The target was a CheW-like domain-containing protein from Nitrospirota. Its binding site lay mostly on beta strands and neighbouring loops, and the binder was a nanobody of 126 residues. All structures and outcomes here were computed predictions, not measurements.

The target had this sequence: MLRGAVGRQRQVTSQLCHLLVFSVGGRRLAVKTEEIGGISAWVGSIPIPSCTPFISSVIRRDQAVFPVFDLAGMLKVRVKGEQRLCLMAKQADGAMAICIDEEMPVLHSLDAAKIQAYRDNDIDTVGCFTDEFEDVPIISAARLGVA

The nanobody began as: QVQLVESGGGLVQAGGSLRLSCAASGRTSSLNDMGWYRQAPGKQRELVAAITSGGRTNYGDFVKGRFTISRGNAKNTVYLQMNSLSVEDTAVYYCAASTLWIEVGGVVGEEFYKYWGQGTQVTVSS

Here is the predicted structure of the unmutated complex.
């Protein structure tokens, strides 16, 4: 089939995947930075009745209300630290809050070709990458809360 | 896809003032936090000041009220007003920007900033 010429260095840079690496219950995960709006302190949530798995509370931020996705519950862990953090994930029709460990997330850029297949029994992933110590699963924020 | 260009550095006597500017160009609508880091020879790069698109600011401890970060009306330009300069402020000052907003107190590491300028030298003479 067609074997077109590979582009210059710019095609290599356009294949970079920009990840935000964070931890929940000490377990490291990554998510594409484009799916995250920002990071704030976790200030607690308000329980709500819900039929959606892992969504049973909301937070208020400014004049808006956002659902909380219980990622720790899905992973069967507990969020670590007294100064816990909140990831604000972008969604198609708004935003969703995720409580994470107090350890500050870090940015990680990765050649997309180095993303490996990965399967987890508890959470849907789009792949993983290996750092010097472990495989780090990559999740899609858009897939969380979809039932 | 975003470029940051610093200006306003130079030589100044101790006790003097400088105003640094950073202009962002390219796909700037995706930017949120912008700020300034500095690095003196032989030292690690350290936060000077950061400002969100909403105007919330954060300063390094060494600033002690001497510096003020501000943001232009279009939010593509940030300024650092540096007053009461001393020899210890001699460093290369870098503009940095991120697509993420960060509203957590305390020191935020430089690894949160995706875009960086080339730096502008500030030299304070005694």
């Amino acid at each position: 089939m067609l074997r077109g010429a590979v582009g210059r260095q710019r095609q290599v840079t356009s294949q970079l995947c920009h990840l935000l690496v964070f931890s929940v219950g000490g377990r490291r995960l990554a998510v594409k930075t484009e799916e995250i709006g920002g990071i704030s302190a976790w200030v607690g949530s308000i329980p709500i009745p819900s039929c959606t798995p892992f969504i049973s509370s909301v937070i208020r931020r400014d004049q808006a209300v956002f659902p909380v996705f219980d990622l720790a519950g899905m992973l069967k862990v507990r969020v670590k630290g007294e100064q816990r953090l909140c990831l604000m994930a972008k969604q198609a029709d708004g935003a969703m809050a995720i409580c994470i460990d107090e350890e500050m997330p870090v940015l990680h850029s990765l050649d997309a070709a180095k993303i490996q297949a990965y399967r987890d029994n508890d959470i849907d992933t789009v792949g993983c990458f290996t750092d010097e110590f472990e495989d780090v699963p990559i999740i899609s924020a858009a897939r969380l809360g979809v039932a | 896809q975003v470029q940051l260009v610093e200006s306003g550095g130079g030589l100044v006597q101790a006790g003097g003032s400088l105003r640094l500017s950073c202009a962002a160009s390219g796909r700037t609508s995706s930017l949120n936090d912008m700020g300034w880091y500095r690095q003196a020879p032989g030292k690690q790069r350290e936060l000077v000041a950061a400002i969100t698109s909403g105007g919330r600011t954060n300063y390094g401890d060494f600033v002690k009220g001497r510096f003020t970060i501000s943001r232009g009306n279009a939010k593509n330009t940030v300024y650092l007003q540096m007053n009461s300069l001393s020899v210890e402020d001699t460093a290369v000052y870098y503009c940095a920007a991120s697509t993420l907003w960060i509203e957590v107190g305390g020191v935020v590491g430089e690894e949160f900033y995706k875009y960086w300028g080339q730096g502008t030298q500030v030299t304070v003479s005694s």

Numbering ran sequentially along each chain, not by an antibody scheme. The starting design held on through its third binding loop, CDR3. Its Trp101 made backbone hydrogen bonds with target Gly37 and Ile39, while resting against the stretch from Gly37 to Ser40, Arg61 and Met88. Binder Glu103 continued the backbone pairing with Ile39 and formed a salt bridge with Arg61. Around them, the binder's Leu100, Val104 and Phe112 supplied nonpolar packing, and its Lys114 reached target His18. Each variant was made from, and compared with, the best design so far, the working design.

There was reason to expect that Glu111Lys + Phe112Tyr made binding weaker. Binder Glu111 had only grazed target Val106 and Leu107, while Phe112 had rested on target Ile39. The variant could not be placed reliably, so its new contacts were unknown. Either the charge reversal or a hydroxyl added near a nonpolar surface could have been responsible.

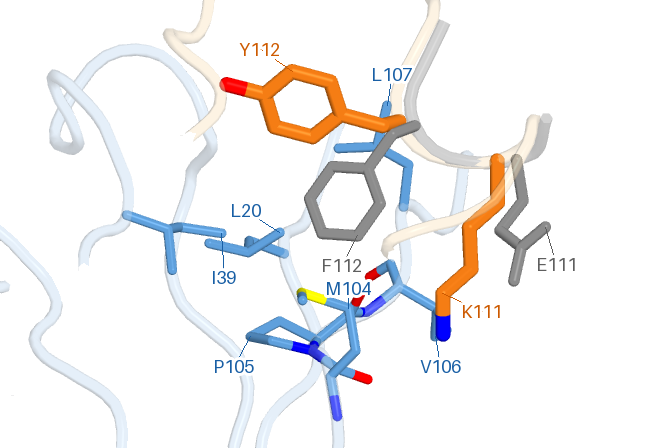
Glu111Lys + Phe112Tyr is overlaid on the earlier pose, with old side chains gray, new ones orange, and target residues, including Ile39, Val106 and Leu107, blue. Here and below, any dashes link polar atoms that lie close in one sampled model; the discussion ignores those that don't recur across predictions.

By the calculations, Val104Trp + Phe112Tyr appeared to compromise binding severely. The binder's small Val104 had nestled among target Ile39, Ser40, Leu85 and Met104, and no dependable arrangement emerged after the change. Tryptophan may have been too bulky there, although its effect could not be separated from the tyrosine's.

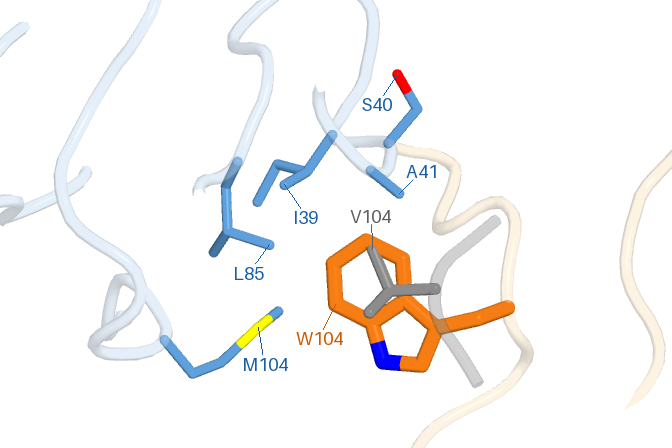
Val104Trp is shown among target Ile39, Ser40, Ala41, Leu85 and Met104.

The modelled interaction of the Ile102Leu + Val104Thr + Lys114Glu variant lost a great deal of strength against the working design. Binder Ile102 had just brushed target Ile39, and Lys114 had leaned on and hydrogen-bonded to target His18. Threonine kept roughly the shape of Val104 but added a hydroxyl, perhaps unwelcome in those largely nonpolar surroundings. With the new pose uncertain, no single mutation could be blamed.

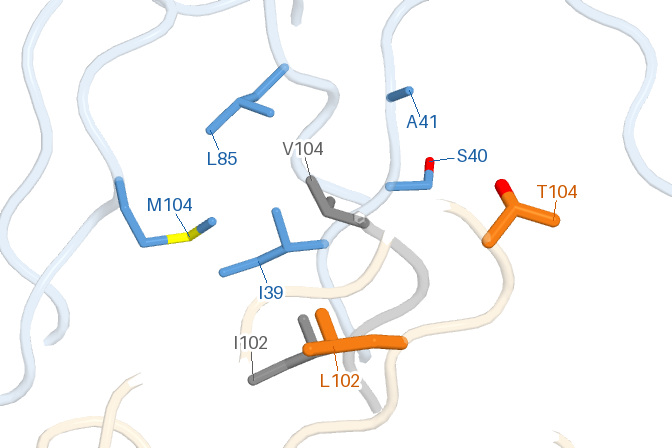
Val104Thr and Ile102Leu are overlaid on the earlier pose near target Ile39, Leu85 and Met104.

With Asp33Glu + Arg56Ser + Val107Phe, the binder's engagement with the target was predicted to be impaired. These positions lay in CDR1, CDR2 and CDR3 respectively, and none had touched the target consistently. The variant had no trustworthy pose, so contacts offered no explanation.

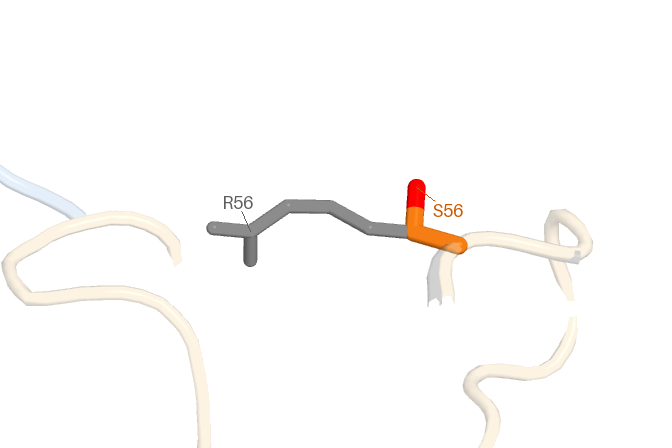
Arg56Ser is overlaid on the earlier pose, with no target residue near enough to draw.

Within the binder, Arg56Ser + Val107Phe decreased the predicted affinity. Again, residues without lasting contacts were changed, and the placement became uncertain. Asp33Glu had therefore not been needed for a loss, but the remaining two mutations could not be told apart.

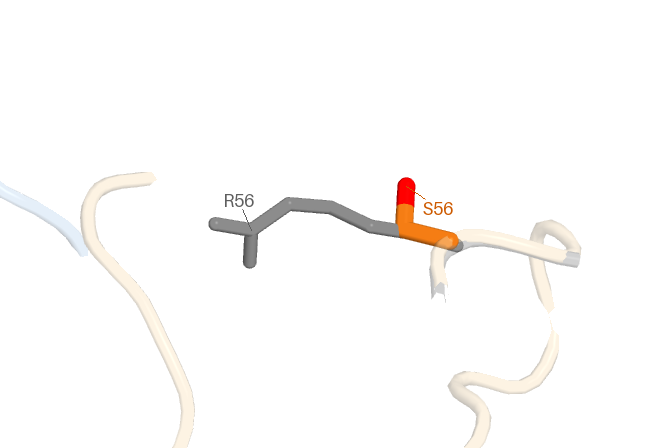
Arg56Ser from this variant is superimposed on the earlier pose, away from any target residue.

There was reason to expect that Asp33Arg + Glu111Ser + Lys114Glu made binding much stronger. Where binder Lys114 had engaged only target His18, Glu114 lay against His18, Thr33 and Leu107, and hydrogen-bonded to Thr33 instead of His18. Binder Arg33 made no lasting contact, and Ser111 only skimmed Leu107. Elsewhere, binder Leu100 gained target Thr33, Glu103 gained target Ser40, and Val104 exchanged target Ile39 for Ala41.

A carboxylate is a good partner for a threonine hydroxyl, making Glu114 a plausible contributor. It was not tested alone, however, and had already appeared in a much poorer variant with different companions. All three mutations were carried into the new working design.

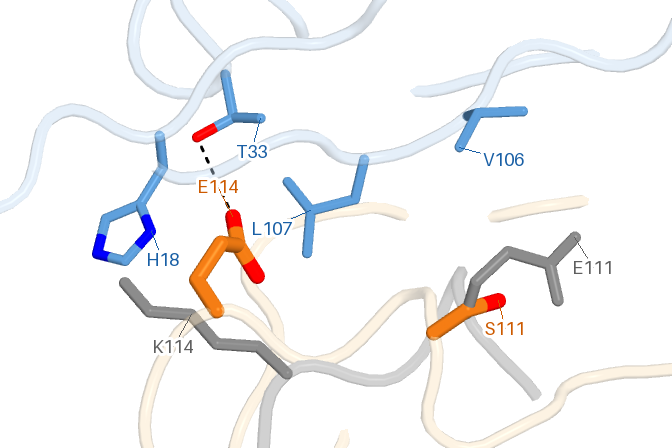
Lys114Glu and Glu111Ser are shown with target His18, Thr33, Val106 and Leu107.

By the calculations, Arg56Ser + Val108Pro appeared to boost binding. Neither position touched the target steadily before or after, so contacts did not account for it. Proline restricts the backbone and may have steadied CDR3, but that was only an inference, and the part played by Arg56Ser, present in two earlier losses, remained unresolved. Both mutations joined the working design.

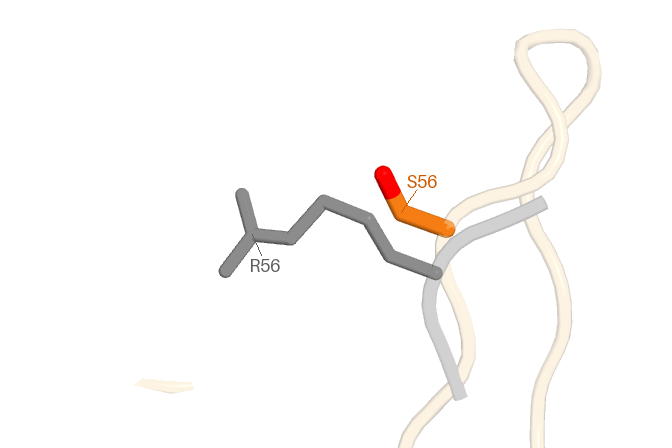
Arg56Ser is shown in close-up, with no target residue within drawing distance.

The computed interaction of the Ile102Val + Ser111Ala + Phe112Thr variant fell far below that of the working design. By then, binder Ile102 had been sitting against target Ile39 and Met104, and Phe112 against target Met104 and Pro105. The smaller valine hardly reached Ile39, and the threonine hardly reached Pro105. Binder Ala111 gained a backbone hydrogen bond with target Leu107, and other contacts rearranged, but this apparently did not repay the lost nonpolar packing.

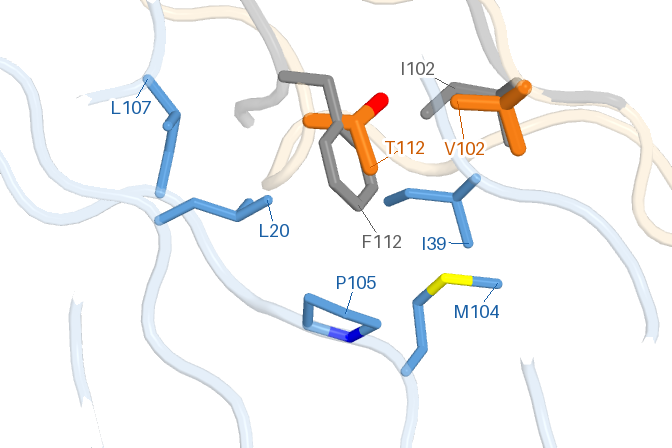
Phe112Thr and Ile102Val are shown near target Ile39, Met104 and Pro105.

Once the binder took on Ser30Asp + Thr99Lys + Ile102Phe, its engagement was expected to be greatly impaired. Binder positions 30 and 99 stayed marginal, near target Lys90 and Gly37 respectively, and Phe102 still met target Ile39 and Met104. The pose shifted, however, and binder Glu114 lost its packing against target Thr33. The larger ring may have displaced the loop, though the new charges could also have mattered.

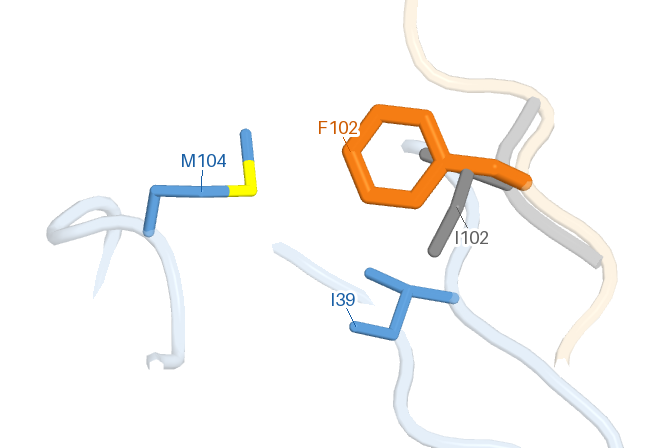
Ile102Phe is shown beside target Ile39 and Met104.

The Phe112Leu + Glu114Gln change decreased the binder's computed affinity. Leu112 kept target Met104 but lost Pro105, suggesting that leucine covered less of this patch than the ring had. Gln114 kept target His18 but lost Thr33, hydrogen bond included, and Leu107. Since glutamine is nearly the size of glutamate, the charge may have mattered.

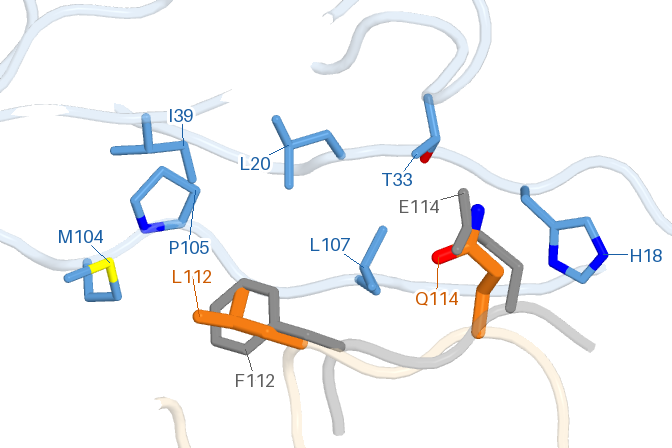
Phe112Leu + Glu114Gln is shown with target His18, Thr33, Met104, Pro105 and Leu107.

There was reason to expect that Leu31Ile + Phe112Tyr + Glu114Lys made binding much weaker. Binder Leu31 had made no regular contact, whereas Phe112 and Glu114 had both been well engaged, and the variant found no reliable placement. Restoring lysine plausibly cost the bond to target Thr33. Tyrosine at 112 had again accompanied a loss, though never on its own.

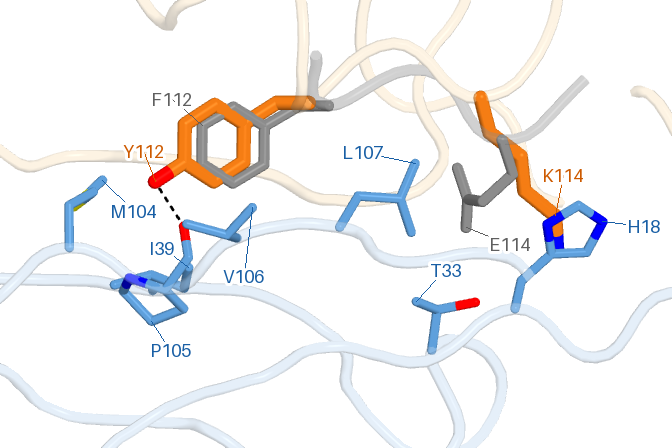
Phe112Tyr and Glu114Lys are shown near target His18, Thr33, Met104 and Pro105.

In the predictions, Glu103Tyr + Tyr113Phe + Glu114Lys appeared to compromise binding badly. Binder Glu103 had paired with the backbone of target Ile39, touched Ser40 and bridged to Arg61, while Tyr113 had only grazed target Leu107. The new contacts could not be established. A neutral tyrosine cannot form that salt bridge, but the charge reversal at 114 was another possible cause.

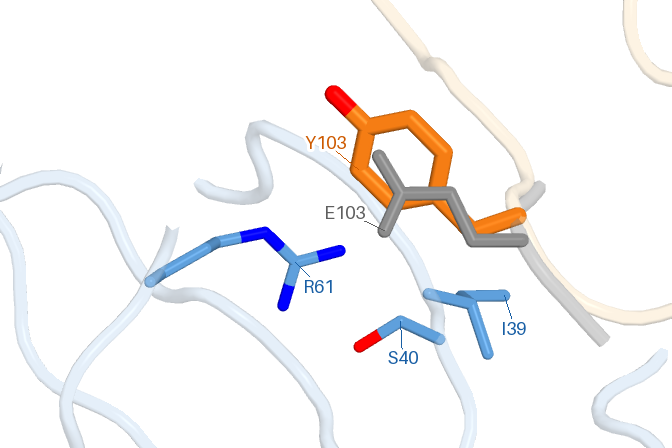
Glu103Tyr is shown with target Ile39, Ser40 and Arg61.

The predicted interaction of the Phe112Arg + Tyr115Glu variant lost much strength against the working design. Binder Phe112 had covered target Met104 and Pro105, and Tyr115 had leaned on target His18. With both rings replaced by charged groups, no convincing pose remained. Charges are costly to withdraw from water and probably suited these surfaces poorly.

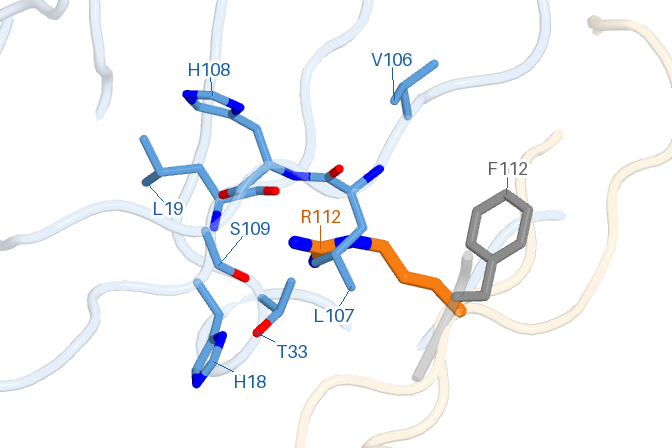
Phe112Arg is overlaid on the earlier pose near target His18, Thr33, Val106 and Leu107.

With Ser111Tyr + Tyr113Thr + Tyr115Gln, the binder's engagement was predicted to be sharply impaired. Its residues 111 and 113 had made only glancing contact with target Leu107, and the variant's placement was uncertain. Losing the Tyr115 ring from target His18 was one possible reason, and added bulk at 111 another.

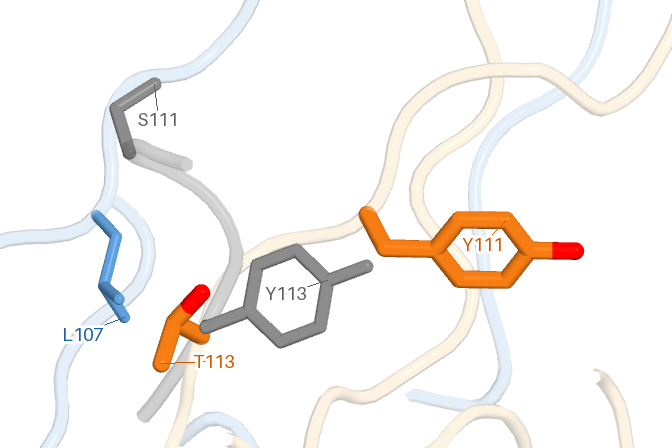
Ser111Tyr and Tyr113Thr are overlaid on the earlier pose beside target Leu107.

Within the binder, Ile102Met + Glu114His greatly decreased the modelled affinity. Met102 kept target Met104 but let go of Ile39. His114 still lay against target His18 and Leu107 but lost Thr33 and its hydrogen bond, while binder Glu103 lost target Ser40. Being nonpolar at 102 and polar at 114 was seemingly not enough without the matching shape and reach.

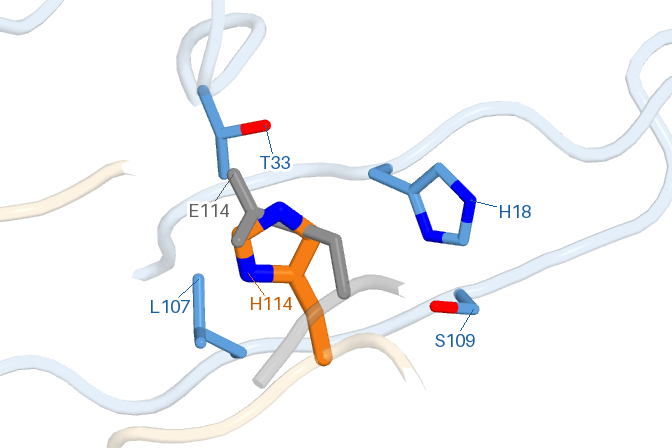
Glu114His is shown with target His18, Thr33, Leu107 and Ser109.

There was reason to expect that Leu100His + Glu114His made binding far weaker. Binder Leu100 had rested on target Thr33 and Ile36, so both mutations altered residues touching Thr33. No dependable pose resulted. A polar ring may have been a poor substitute for leucine, although histidine at 114 had already featured in a large loss.

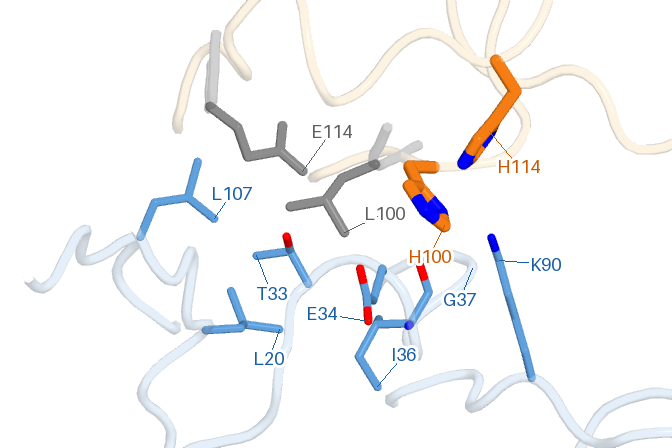
Leu100His + Glu114His is shown near target Leu20, Thr33, Ile36 and Leu107.

The best design overall was thus the one carrying Asp33Arg + Arg56Ser + Val108Pro + Glu111Ser + Lys114Glu. It was predicted to bind far better than the start, with moderate confidence in its modelled interface.

Its sequence was: QVQLVESGGGLVQAGGSLRLSCAASGRTSSLNRMGWYRQAPGKQRELVAAITSGGSTNYGDFVKGRFTISRGNAKNTVYLQMNSLSVEDTAVYYCAASTLWIEVGGVPGESFYEYWGQGTQVTVSS

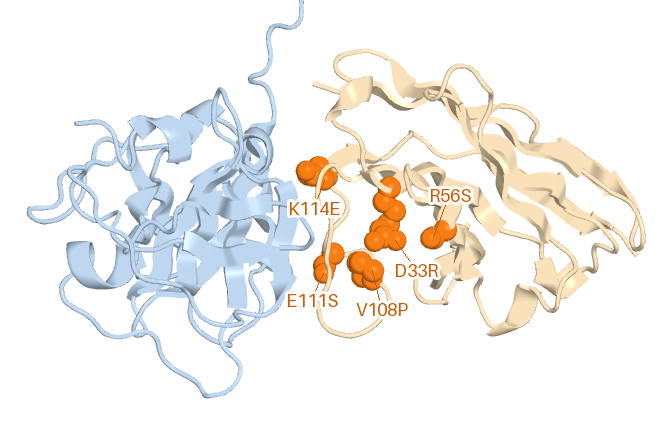
The whole final complex is shown with the target pale blue, the binder pale orange, and side chains that differ from the start as orange spheres.

So what did this target want? The predictions favored a CDR3 that paired its backbone with target Gly37 and Ile39, with a broad ring at binder Trp101, which was never varied, and an acidic Glu103 facing target Arg61. They favored branched nonpolar side chains at binder Leu100, Ile102 and Val104, with Phe112 over target Met104 and Pro105 and the Tyr115 ring against target His18. In that setting they favored glutamate at binder position 114, hydrogen-bonded to target Thr33. The binder's Arg33, Ser56, Pro108 and Ser111 came with the gains but had little or no direct contact.

The predictions disfavored variants that reshaped binder position 102, added bulk or polarity at 100 or 104, replaced the phenylalanine at 112, removed the ring at 115, or gave up the acid at 103 or 114. Because mutations always came in groups, these preferences described combinations more securely than any single residue.